The target was hydroxymyristoyl-ACP dehydratase from Lactobacillaceae.

Target sequence: MSIRLTEEEVSEILPQKVPFKFVKDVIELNIEEKYIQAHQMFSNDEFFFEGHFPGNPIVPGVLMIESMAQTSLILLTKVLNIAISEAYLVKIKETTFYNVVRPNEDIFITSIQMIQKAGFWEVTLKIKDKNGKKVARSSLLLKAETN

Starting binder sequence: HDDDDEVLRSEEVIIERDGEVVAIVRIALARDPDGNRLVRLEIDFFGRDARDLDLMFRLMEIDRRFLPDL

All structures and outcomes below are model-based predictions, and none was tested experimentally.

The first step introduced L38A and M60L; relative to the starting design, which served as the initial template, predicted binding deteriorated. Binder Leu60 kept the methionine's packing against target Pro60, Val62 and Leu63, whereas Ala38, on the binder's third strand, only grazed target Thr96, on which the leucine had rested. That lost packing may have contributed, and neither substitution was kept.

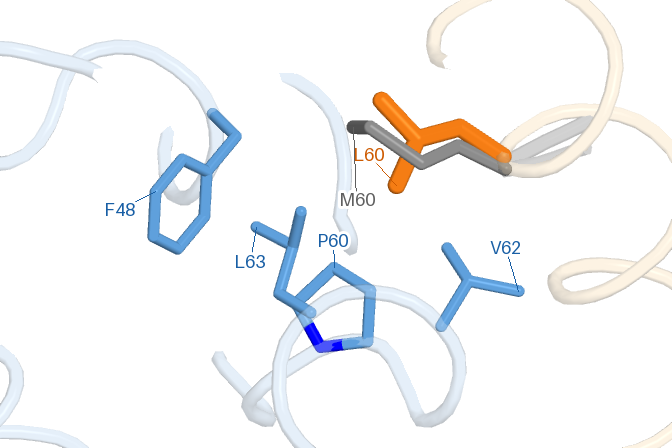
M60L beside target Pro60, Val62 and Leu63, with the old side chain gray, the new one orange and target residues blue. Here and below, any dashes link polar atoms that lie close in one sampled model; the text goes by what most predictions agree on, which may be fewer bonds.

The V39E, L70W variant was predicted to engage the target less strongly than the template did. Binder Glu39 preserved the backbone hydrogen bonding and packing with target Phe97. The terminal Leu70 had lain against target Phe97, Tyr98, Asn99 and Val100, but tryptophan found no stable contact, and nearby binder Leu67 also lost its packing. The larger ring probably fitted poorly.

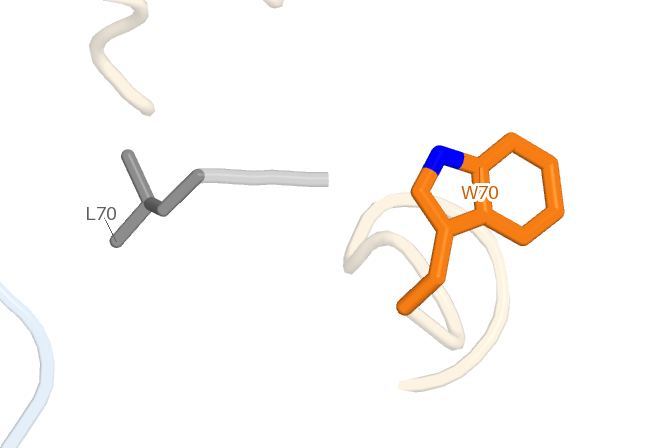
L70W, with the old binder laid onto the new pose and no target residue near enough to draw.

The pair L38F and L67E merited attention because it greatly impaired modelled binding. Binder Phe38 still rested on target Thr96. In the binder's helix, Glu67 gained a hydrogen bond to the backbone of target Gly61 but gave up the leucine's packing on target Ile58 and Phe97. Placing a charge on this nonpolar patch was the likelier cause.

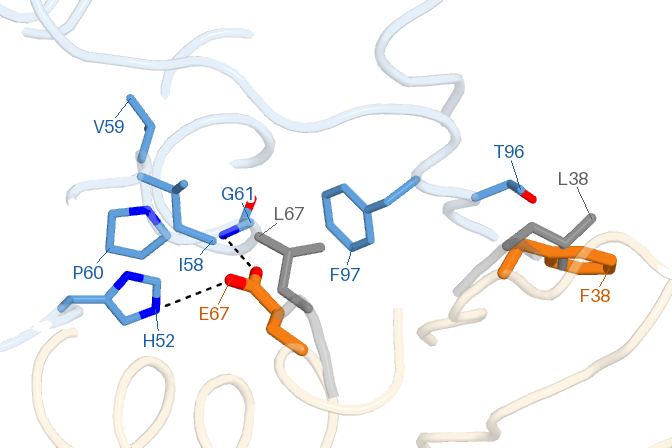
L67E and L38F with target Ile58, Pro60, Gly61, Thr96 and Phe97.

With D2G and L59A, predicted binding fell far below that of the template. Glycine removed a binder charge that had sat close to the like charge of target Glu94. Binder Ala59 still touched target Val62, so the contacts did not account for so large a drop, although a smaller side chain may have filled the site less well.

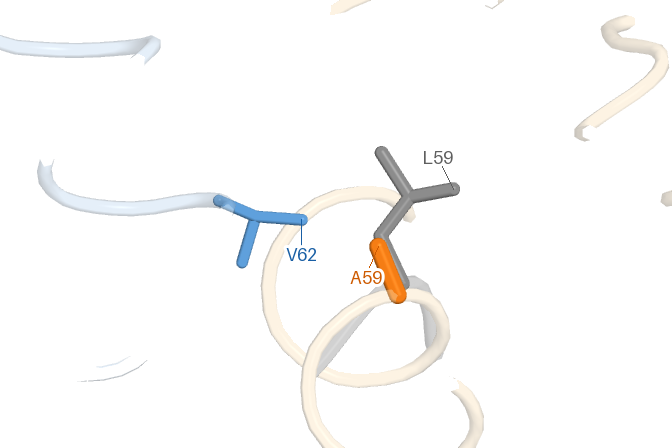
L59A beside target Val62.

The variant carrying R37E, R48I, R51K and F57R engaged the target far less strongly in the model. Binder Lys51 retained the salt bridge to target Glu66, and position 37 had been peripheral from the outset. Binder Ile48 lost the arginine's contacts with target Ser85, Tyr88 and Glu145, while Arg57 abandoned the aromatic packing on target Phe20 and Phe47. Either loss could have contributed.

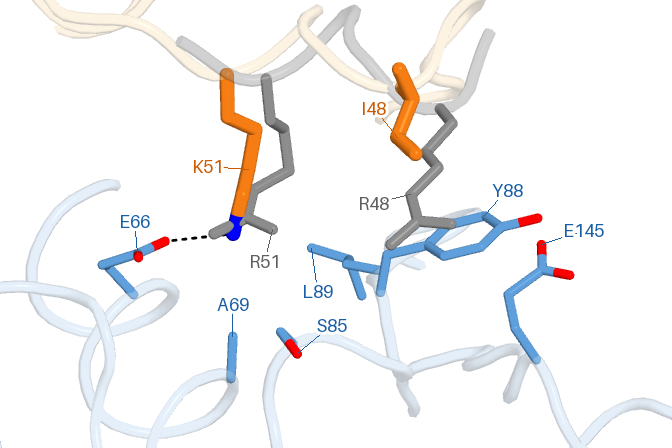
R51K and R48I with target Glu66, Ser85, Tyr88, Leu89 and Glu145.

E42D with L59I was of interest because it improved predicted binding. The shorter binder Asp42 exchanged a salt bridge with target Lys91 for a hydrogen bond to the backbone of target Glu94, and binder Leu41 made additional contact with target Thr95. Binder Ile59 kept a bulky nonpolar group on target Val62. Closer pairing of the strands may have supplied the gain, and this variant became the template.

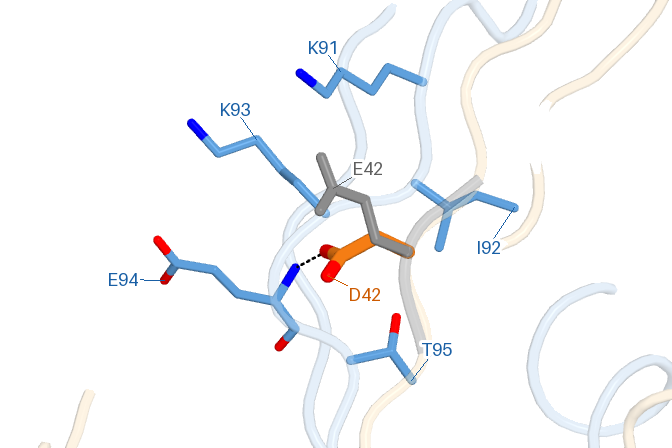
E42D with target Lys91, Lys93, Glu94 and Thr95.

The next step combined R64L and L70W; relative to the new template, computed binding deteriorated sharply. Binder Leu64 kept contact with target Phe53 and added His52. Binder Trp70 reached target Phe97, Asn99 and Val100 this time but missed Tyr98, and binder Met56 and Asp63 lost some packing. Both variants containing Trp70 had fared poorly, casting suspicion on it without isolating it.

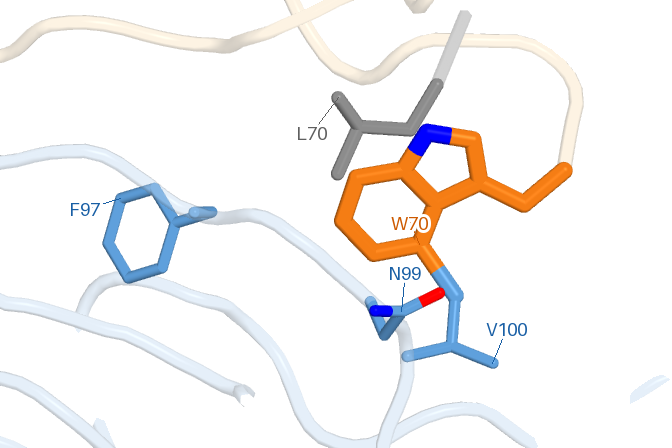
L70W with target Phe97, Asn99 and Val100, the old binder laid onto the new pose.

The D44G, L67F variant was expected to bind less strongly than the template. Glycine removed the salt bridge from binder Asp44 to target Lys91 and placed a flexible residue within a strand. Binder Phe67 stayed on target Phe97 while shifting from Pro60 to Gly61.

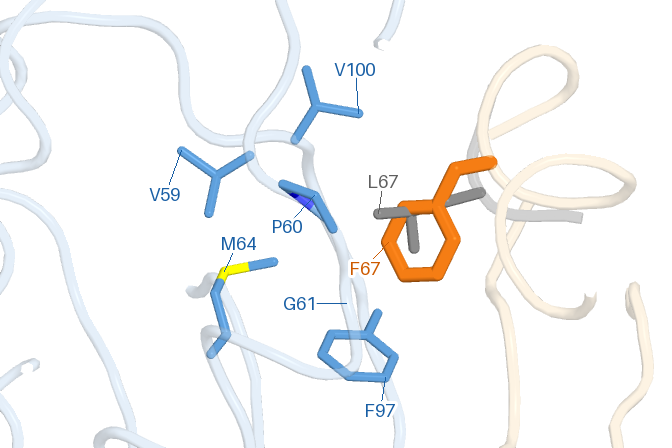
L67F with target Pro60, Gly61 and Phe97.

H1S with D63E was notable for leaving predicted binding about the same. Neither histidine nor serine at the binder's first position held a contact. The longer binder Glu63 kept the hydrogen bonds to the backbone of target Gly61 and Val62 and also reached His52 and Pro60. Packing lost by binder Met56 and Leu67 may have offset this, and the template was retained.

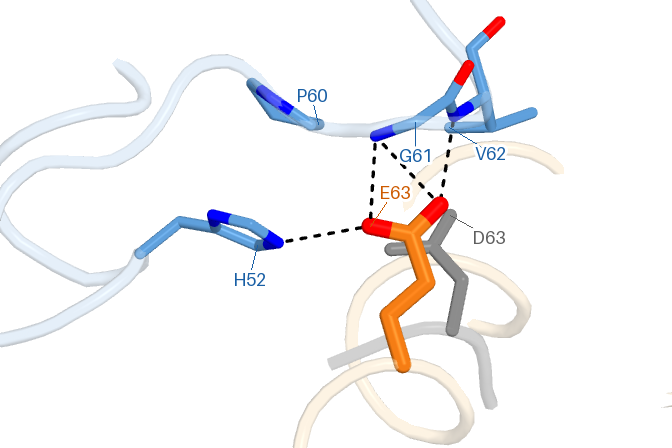
D63E with target His52, Pro60, Gly61 and Val62.

After L38R, R48L, R51L and L67V, modelled binding persisted essentially unchanged, and none was adopted. Binder Arg38 lay across target Thr96 and Tyr98, and Val67 kept a nonpolar contact with target Phe97. The leucines at binder positions 48 and 51 forfeited the salt bridges to target Glu145 and Glu66. These bridges therefore appeared dispensable, pointing to F57R as the likelier source of the earlier decline.

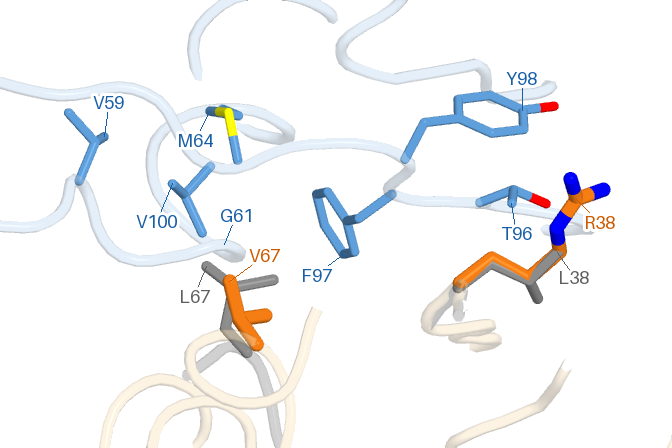
L67V and L38R with target Gly61, Thr96, Phe97 and Tyr98.

The R40L, R64N variant was predicted to engage the target about as strongly as the template did. Binder Leu40 settled on target Thr96, which the arginine had only brushed, and Asn64 hydrogen-bonded to target His52 while staying against Phe53. The added contacts brought no evident benefit, and the template stood.

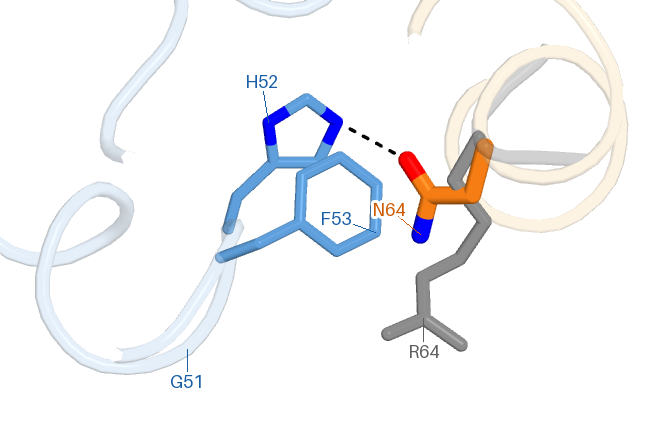
R64N with target Gly51, His52 and Phe53.

M56L with L67F deserved note because it scarcely moved computed binding. Binder Leu56 kept the methionine's contact with target Glu66 but not those with Val62 and Leu63, and Phe67 again lay on target Gly61 and Phe97. Since Phe67 was tolerated here, D44G probably explained the earlier loss in its company. The template was unchanged.

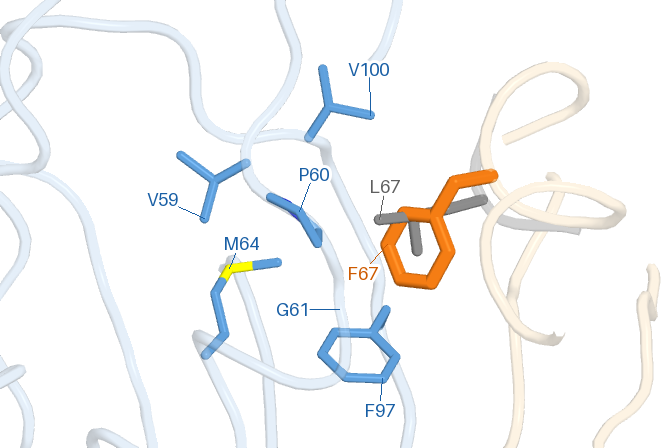
L67F with target Pro60, Gly61 and Phe97.

The following step paired R51Y with D63E; relative to the template, predicted binding improved. Binder Tyr51 replaced the salt bridge to target Glu66 with a hydrogen bond and extended its packing from target Leu89 to Ile92. Binder Glu63 again reached target His52. Because D63E had made little difference alongside H1S, the tyrosine, with its nonpolar ring and polar tip, was the more plausible contributor. Both substitutions were carried forward.

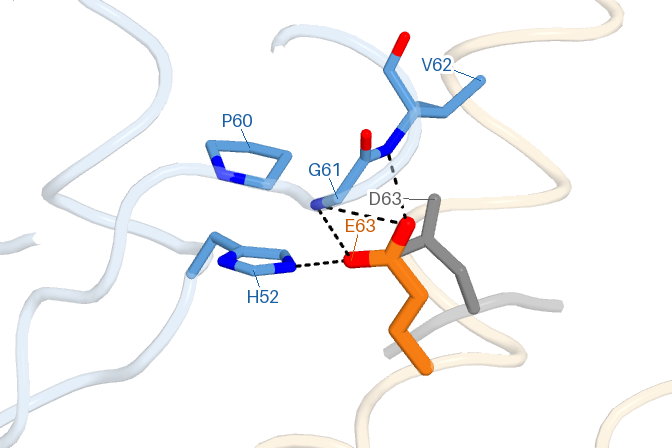
D63E with target His52, Pro60, Gly61 and Val62.

The variant bearing L38I, L41H, Y51V and M56H engaged the target less strongly than this template in the model. Binder Ile38 preserved the leucine's contacts. His41 put a polar ring against target Ile65 and Phe97, and His56 moved off target Glu66 to lie on Val62 and Leu63. Binder Val51 lost the tyrosine's hydrogen bond and packing. Polar groups on nonpolar surfaces and the missing tyrosine could each have been costly.

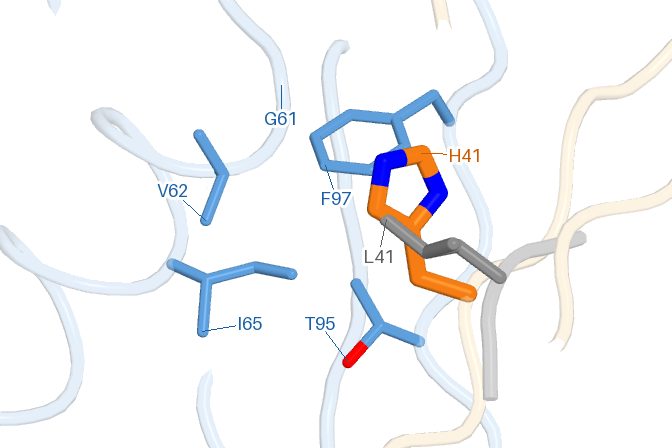
L41H with target Val62, Ile65, Thr95 and Phe97.

The set D3P, I43V, D52N and L55T warranted a look because it improved predicted binding. Binder Ile43 had made only marginal contact in the template, whereas the smaller valine packed on target Ile92 and restored backbone hydrogen bonding with it. The other substituted positions had no stable target contact before or after, though binder His1 now reached target Glu94 and Thr95. A better strand fit was plausible, but indirect effects could not be excluded. This variant became the template.

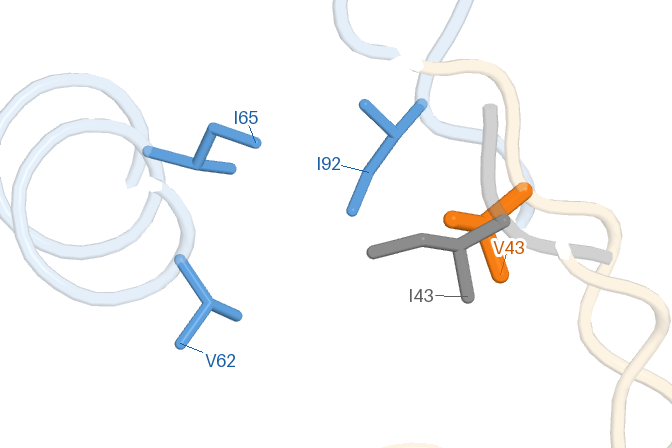
I43V with target Val62, Ile65 and Ile92.

With D42N and M56K, computed binding deteriorated relative to the template. Binder Asn42 kept the hydrogen bond to the backbone of target Glu94. Binder Lys56 formed a salt bridge with target Glu66, which methionine had simply packed against, but also brought its charge near Val62, and binder His1 and Leu41 lost packing on target Thr95. The new bridge may not have repaid these costs.

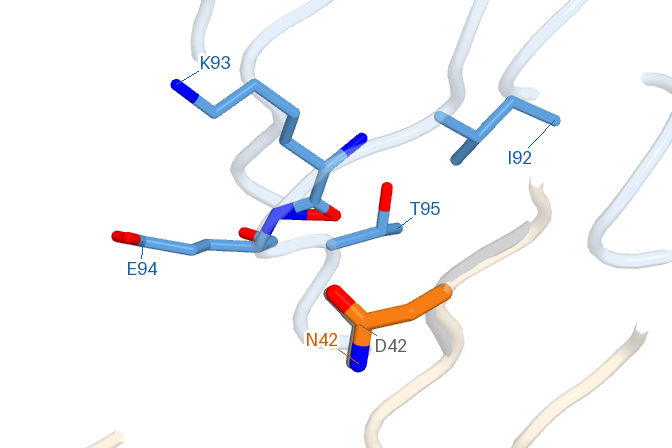
D42N with target Ile92, Lys93, Glu94 and Thr95.

The best design thus carried D3P, E42D, I43V, R51Y, D52N, L55T, L59I and D63E. It was predicted to bind far better than the starting design, with a confidently modelled interface.

Final binder sequence: HDPDDEVLRSEEVIIERDGEVVAIVRIALARDPDGNRLVRLDVDFFGRDAYNLDTMFRIMEIERRFLPDL

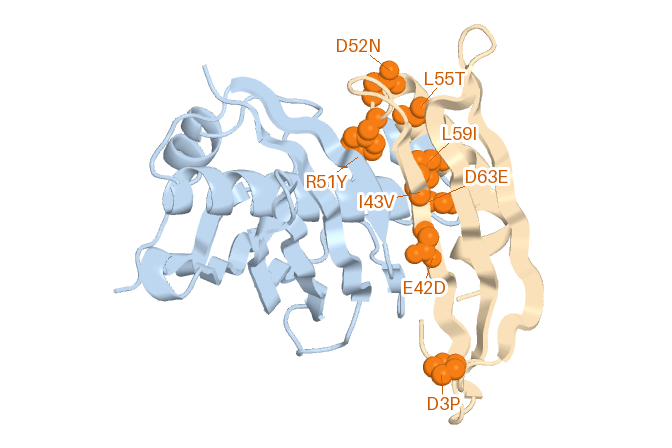
The final complex, with the target pale blue, the binder pale orange and side chains that differ from the start shown as orange spheres.

Overall, the predictions favored a binder strand paired with the target backbone at Val90, Ile92, Thr95 and Phe97. On that binder strand, they favored nonpolar Val39, Leu41, Val43 and Phe45, with Asp42 reaching the backbone of target Glu94 and Asp44 facing target Lys91. Binder Tyr51 suited the mixed surface of target Glu66 and Leu89.

Along the binder's helix and tail, the preferred side chains were largely nonpolar: Leu53 and Phe57 for target Phe20 and Phe47, methionine or leucine at 56, Ile59 and Met60 for target Val62, a hydrophobic residue at 67, and Leu70 for the target stretch from Phe97 to Val100. An acidic residue at binder position 63 consistently met the backbone of target Gly61 and Val62, whereas the salt bridges from binder positions 48 and 51 appeared optional.

Although every substitution was tested in combination, the predictions argued against charged or polar residues at binder positions 41, 56, 57 and 67, alanine at 38 or 59, glycine at 44 and tryptophan at 70.